# Changes to a minibinder against a LysM domain protein

The target is the LysM peptidoglycan-binding domain-containing protein from Anaerolineae bacterium.

Target sequence: MQAKAEAAAQARDALGRGSQPVGTRGVLGGSERTHVVVAGDSLYKIAAHFYGNGNRWPEIFEANKDIIKNPRIIRPGQKLRIP

Starting binder: SMRAELRRIVSETLNILMPIDDKDLSPAQRKEVVALVKRGFAIKPSGQLGKAKALKKEADAFRARVEREAAERANQ

The predicted pose of the binder on its target:
Amino acid sequence: MQAKAEAAAQARDALGRGSQPVGTRGVLGGSERTHVVVAGDSLYKIAAHFYGNGNRWPEIFEANKDIIKNPRIIRPGQKLRIP
Amino acid sequence: SMRAELRRIVSETLNILMPIDDKDLSPAQRKEVVALVKRGFAIKPSGQLGKAKALKKEADAFRARVEREAAERANQ
Repeated sequence: MQAKAEAAAQARDALGRGSQPVGTRGVLGGSERTHVVVAGDSLYKIAAHFYGNGNRWPEIFEANKDIIKNPRIIRPGQKLRIP
Repeated sequence: SMRAELRRIVSETLNILMPIDDKDLSPAQRKEVVALVKRGFAIKPSGQLGKAKALKKEADAFRARVEREAAERANQ
């Protein structure tokens, strides 16, 4: 799926994960953070909360493709990786 | 390039659809937005620019309809 794959790849490259200076310690200090879905959540809202930018939802989708097939379909109780 | 243009249009389409809150959607519209997003992911990387443009038009129209109907409910 081109659009999803390309959007996720671009978002991952934009993170520049390994090149951040000391000021990026808050990127979980070497461990991944998680979020348990509650009623009313969407990947867009979750991205807005954690990144300040809902358009970064593809990064969450790509990290959780083992449990999310359509980015509009998430269920309360799912434990999502927030990269 | 045509590949980059296709990517941009599909990304724009998804950025129209993903912010729409399920609370503003009827049950039929919730199914509709899921199908629109699935169609965006099914668009192949080449030869489908027309499909991408048509899907974006559908997403724009969907958002406008959702906004109108949500505003009508708020006025009741």

All structures and binding effects here are computed predictions, not experimental findings.

## P19V+K44I

P19V+K44I is a large predicted regression from the baseline, here the starting design. Binder P19, at the end of helix 1, rests against target Y44, whereas V19 only grazes target R72 in a shifted pose. Binder position 44 has no stable contact either way. Lost packing on the tyrosine may contribute, although the changes are not separated.

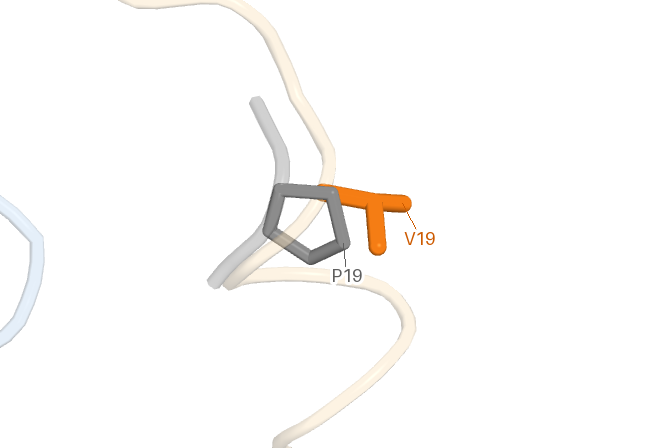
P19V, with the old binder laid onto the new pose, the old side chain gray and the new orange; target residues, otherwise blue, are too distant to appear. Dashes in these pictures mark polar contacts in a single prediction; the text goes by what most predictions agree on, which may be fewer bonds.

## V10W

With V10W applied, predicted binding is enhanced, and this variant becomes the baseline. Neither side chain at this helix 1 position holds a steady target contact. The pose shifts, bringing binder V37 against target N70 and taking binder F41 off target W57, so the benefit may be indirect.

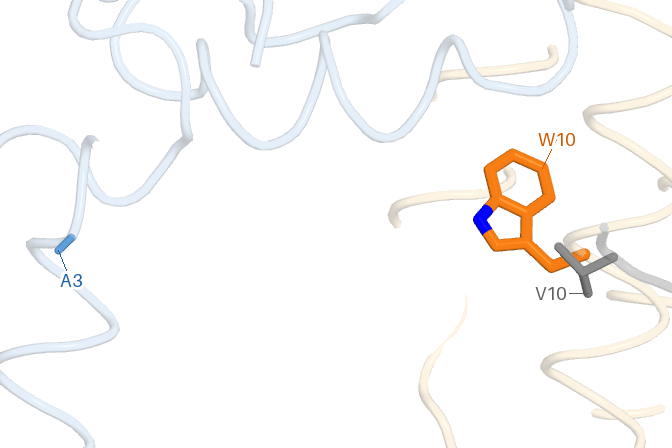
V10W, shown with target A3.

## A4E+S11K

If A4E+S11K is made, predicted binding stays about level, and the baseline is kept. Both helix 1 positions lack stable target contacts before and after, which probably explains why the added charges matter little.

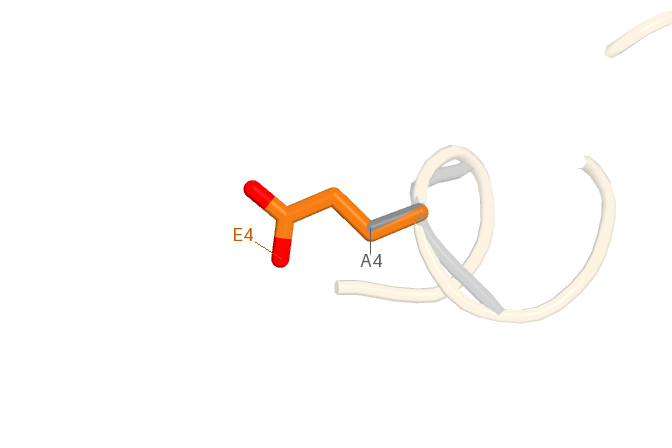
A4E, with the old binder laid onto the new pose and no target residue near enough to draw.

## N15S+D21P

With N15S+D21P, the binder ranks far below the baseline in predicted binding and cannot be placed reliably. In the baseline, binder N15 brushes target N55, and loop residue D21 forms a salt bridge with target K45. Proline removes that charge and restricts the backbone, either of which could hurt, but serine's share is unknown.

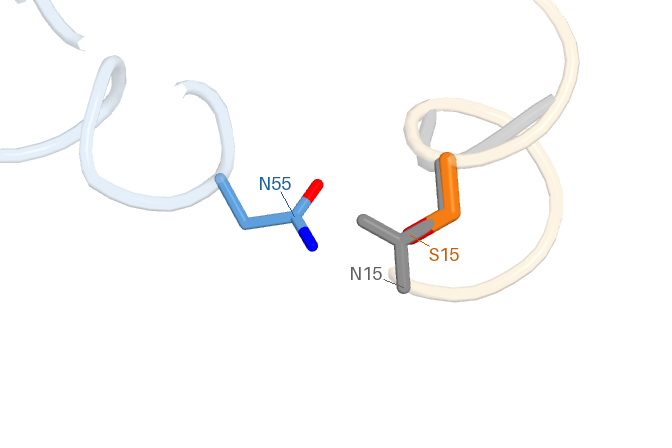
N15S laid onto the earlier pose, with target N55.

## L17F+I20N

Of the baseline and the L17F+I20N variant, the better predicted binder is the baseline, by far. Binder L17 in helix 1 and I20 in the following loop both make backbone hydrogen bonds with target R72. The variant has no dependable pose, perhaps because the new side chains disturb the turn that positions these bonds.

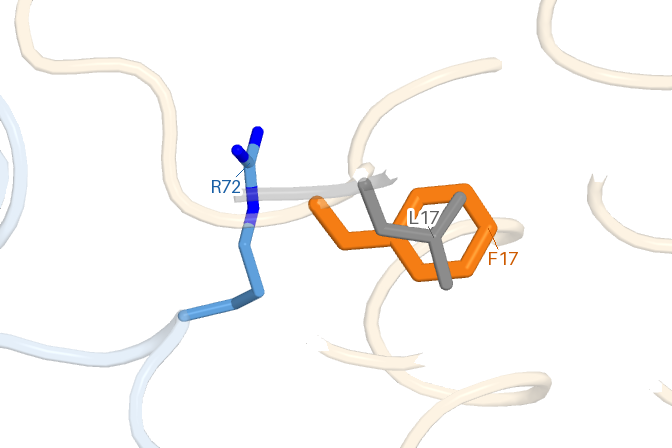
L17F laid onto the earlier pose, with target R72.

## V34L

When V34L is modeled, the complex is destabilized relative to the baseline. Binder V34, in helix 2, lies against target I73 and makes a backbone hydrogen bond with target N70. Leucine keeps I73 and reaches target R72, but the N70 bond disappears, as does the backbone bond between binder M18 and R72. The longer side chain may crowd the arginine.

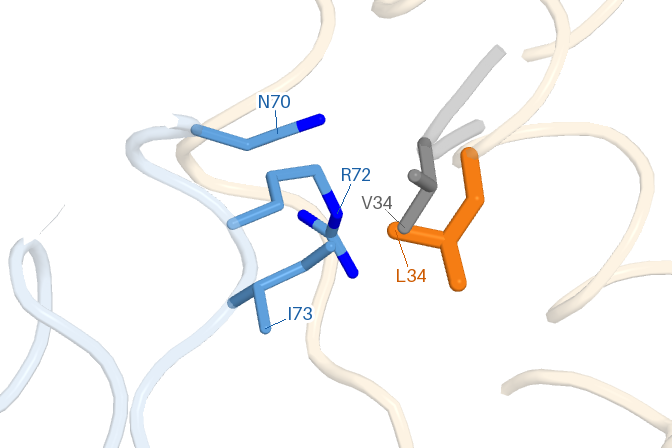
V34L, shown with target N70, R72 and I73.

## K38D

K38D brings essentially no predicted change from the baseline and is not adopted here. Binder K38, in helix 2, only skims target N70, while aspartate hydrogen-bonds to it. Binder V37 meanwhile loses its packing against target R72, which may offset the new bond.

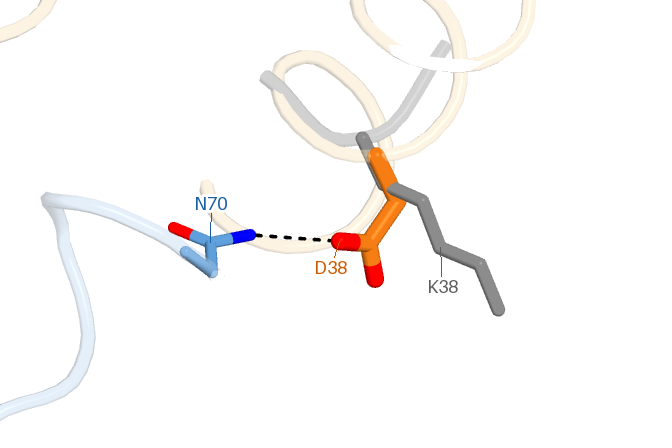
K38D, shown with target N70.

## M18Y

With M18Y applied, predicted binding is sharply reduced, and no reliable pose emerges. Binder M18, in helix 1, fits against target W57, P71 and R72 and makes a backbone hydrogen bond with R72. A flexible, nonpolar methionine can follow this surface, whereas a rigid tyrosine ring is probably too bulky.

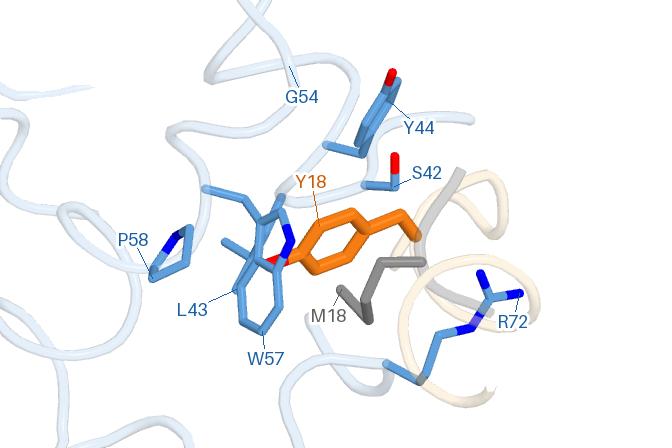
M18Y laid onto the earlier pose, with target residues including L43, Y44, W57 and R72.

## L14F+M18E

If L14F+M18E is made, predicted binding drops steeply and the binder's placement becomes uncertain. Binder L14 and M18 sit a helical turn apart, both against target W57. Glutamate would bring a charge to this largely nonpolar patch and phenylalanine would add bulk, so either could be responsible.

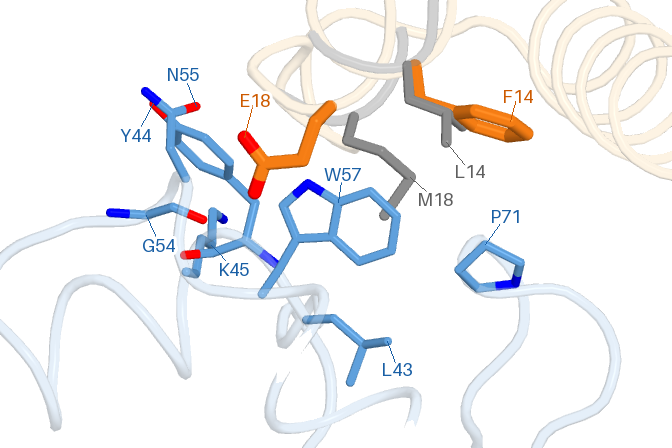
L14F+M18E laid onto the earlier pose, with target residues including Y44, W57 and P71.

## D21S

With D21S, the binder ranks below the baseline in predicted binding. The loop's salt bridge to target K45 is lost, and the short, neutral serine finds no lasting replacement. Made alone, this change suggests that the charge pair contributes to the interface.

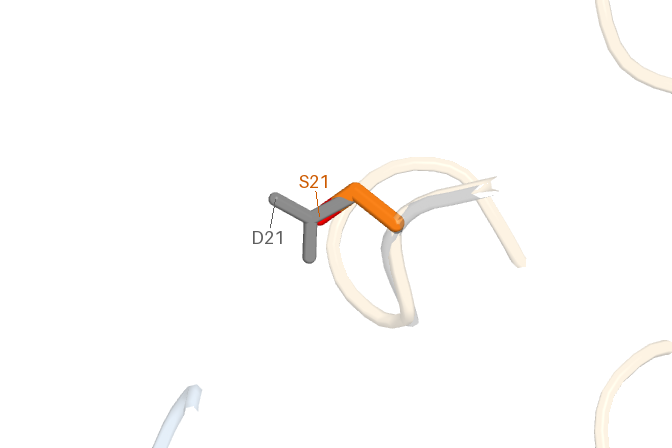
D21S, with the old binder laid onto the new pose and no target residue within drawing range.

## I20L+K38D

Of the baseline and the I20L+K38D variant, neither is clearly the better predicted binder, so the baseline stays. Binder L20 preserves the backbone hydrogen bond with target R72, and D38 again bonds to target N70. A similar aliphatic side chain apparently maintains the loop's shape.

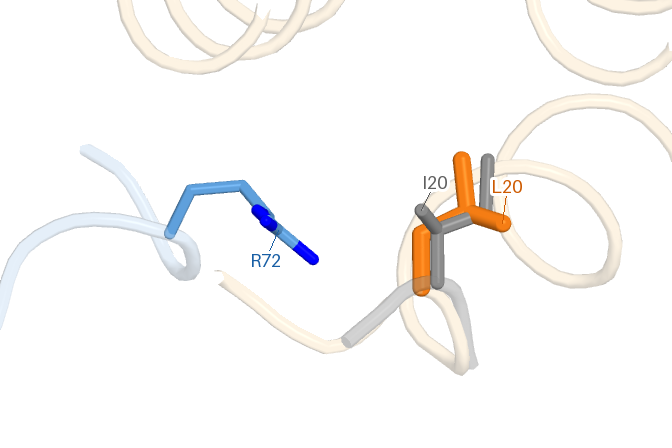
I20L with target R72, the old binder laid onto the new pose.

## P19I

When P19I is modeled, the complex is strongly destabilized. Isoleucine still meets target Y44, and binder N15 gains a hydrogen bond to target W57. However, binder M18 loses its backbone bond with target R72, and binder V37 leaves target N70. Like valine, isoleucine branches close to the backbone, which may fit poorly at this helix end.

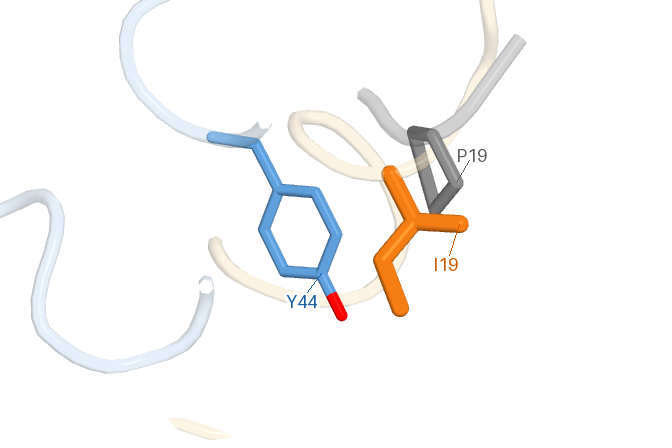
P19I, shown with target Y44.

## P19A+K38D

P19A+K38D is a predicted improvement on the baseline, and both changes are carried forward. Binder A19 stays against target Y44, and D38 bonds to target N70, although binder V37 loses its N70 contact. Binder N15 now rests on target N55 and hydrogen-bonds to target W57.

Since K38D alone is neutral, the gain points to alanine, possibly in cooperation with D38. The W57 bond also appears in the much poorer V19 and I19 variants, so it cannot suffice. Alanine may be small enough to allow it without disturbing the contacts around target R72.

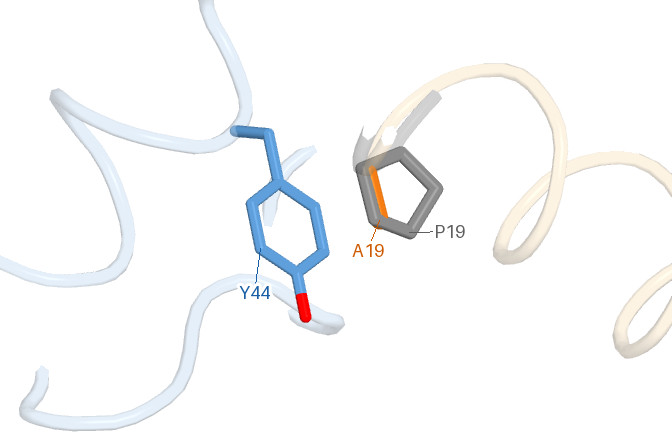
P19A, shown with target Y44.

## N15R+L17G

With N15R+L17G applied, predicted binding falls far below the new baseline. Binder R15 retains contact with target N55 but loses the hydrogen bond to target W57. Binder G17 keeps its backbone bond with target R72, although glycine tends to loosen a helix. Either effect could contribute.

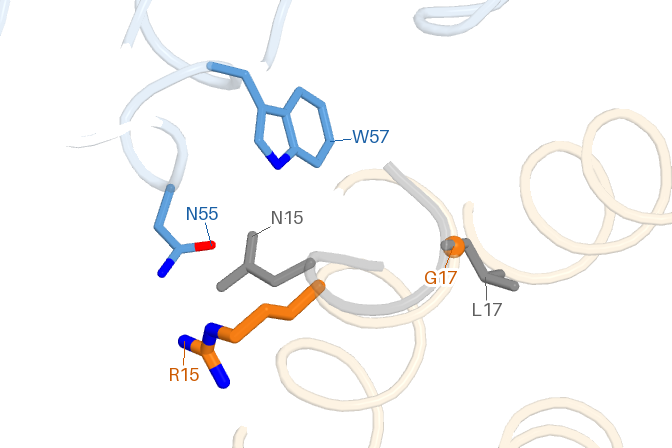
N15R+L17G, shown with target N55 and W57.

## I20W+V33Q

If I20W+V33Q is made, predicted binding goes down sharply, leaving no trustworthy pose. Both binder positions engage target R72 in the baseline, I20 through a backbone bond and V33 through packing from helix 2. A large ring and a longer polar side chain may disrupt the space the arginine occupies.

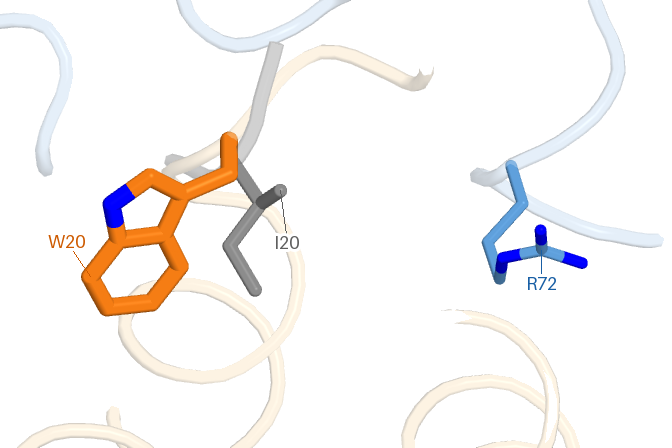
I20W, shown with target R72.

## L14R+I20Y

With L14R+I20Y, the binder ranks far below the baseline in predicted binding, and its pose is unresolved. Arginine replaces the leucine lying against target W57, while tyrosine enlarges the loop residue bonded to target R72. This again hints that binder position 20 disfavors aromatic rings, though neither ring is tested alone.

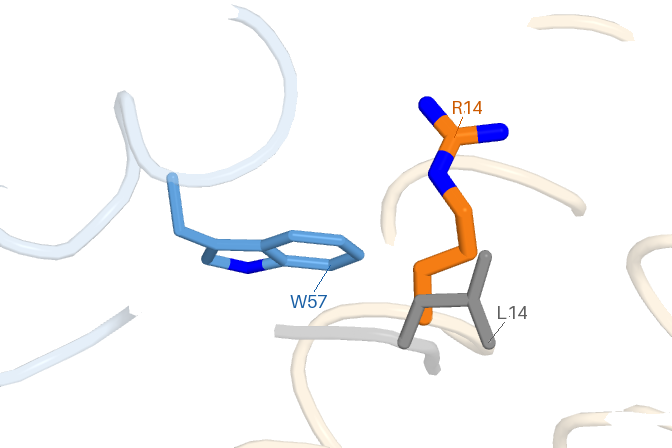
L14R, shown with target W57.

## L14N+D22A

Between the baseline and the L14N+D22A variant, the predictions favor neither, and the baseline is retained. Binder N14 still lies against target W57, but loop residue A22 gives up the salt bridge to target R72. The pose shifts so that binder W10 and F41 meet target A7, possibly compensating for that loss.

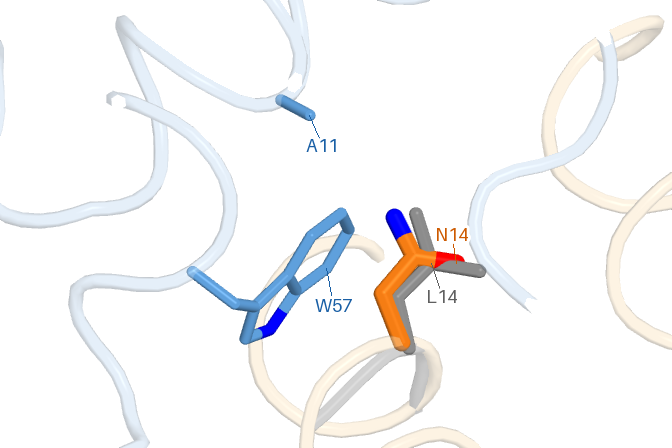
L14N with target A11 and W57, the old binder laid onto the new pose.

## L25M+P45K

When L25M+P45K is modeled, the complex is stabilized, and both changes are kept. Binder loop position 25 only grazes target R72 before and after, and binder position 45 has no persistent contact, so the contacts do not explain the gain. Replacing proline may steady helix 2, but neither change is isolated.

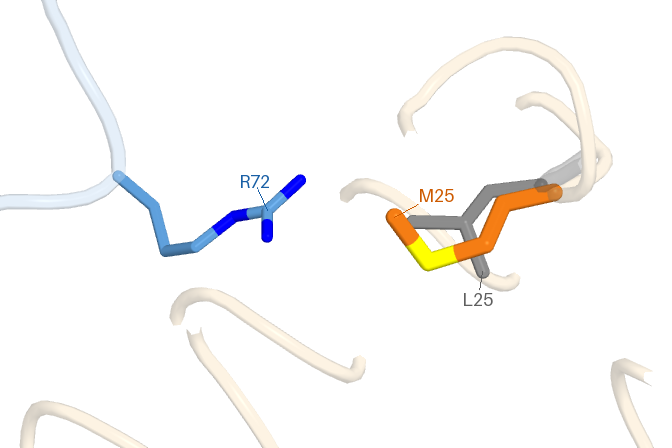
L25M, shown with target R72.

## D21F+V33T

D21F+V33T is a large predicted regression from the baseline, with no reliable placement on the target. Phenylalanine cannot form binder D21's salt bridge with target K45, and threonine adds a hydroxyl where binder V33 meets target R72. The lost charge fits the D21S result, while the steeper drop could reflect either new side chain.

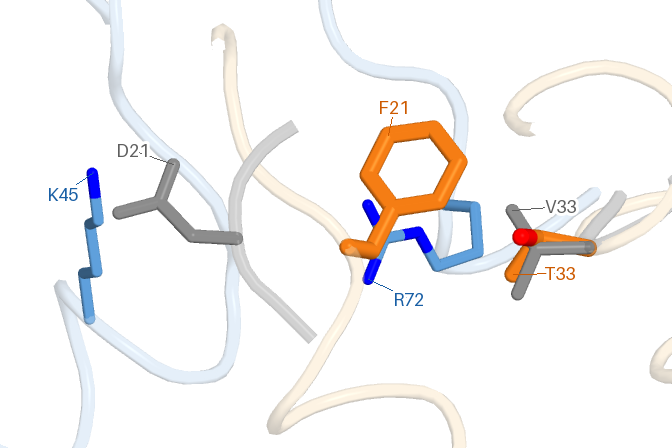
D21F+V33T laid onto the earlier pose, with target K45 and R72.

## The resulting design and what the target favors

The best design is V10W+P19A+L25M+K38D+P45K, which is predicted to bind far better than the start and has a confidently modeled interface.

Final binder: SMRAELRRIWSETLNILMAIDDKDMSPAQRKEVVALVDRGFAIKKSGQLGKAKALKKEADAFRARVEREAAERANQ

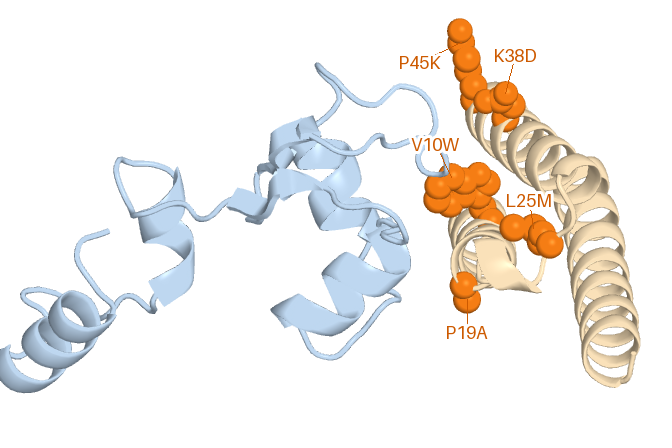
The whole final complex, with the target pale blue, the binder pale orange and side chains that differ from the start as orange spheres.

The predictions favor a binder that surrounds target R72, with backbone hydrogen bonds from binder L17, M18 and I20 and packing from V33. Binder D22 adds a salt bridge there, though it appears dispensable alongside L14N. Flexible, nonpolar M18 also covers target Y44, W57 and P71. From helix 2, binder V34, V37 and F41 supply hydrophobic contact across target I73, P71 and F61.

Around this core, the predictions favor a small alanine at binder position 19 against target Y44 and an acidic residue at 21 opposite target K45. Binder N15 and D38 offer hydrogen bonds to target W57 and N70, respectively, though neither bond ensures a gain. Binder position 20 accepts isoleucine or leucine. Positions without steady contacts also deserve attention, as V10W shows.

In the binder, the predictions argue against tyrosine at 18, beta-branched residues at 19, loss of the charge at 21 and leucine at 34. Paired changes suggest, less firmly, avoiding charge at 18, aromatic rings at 20, polar residues at 33 and replacement of L17.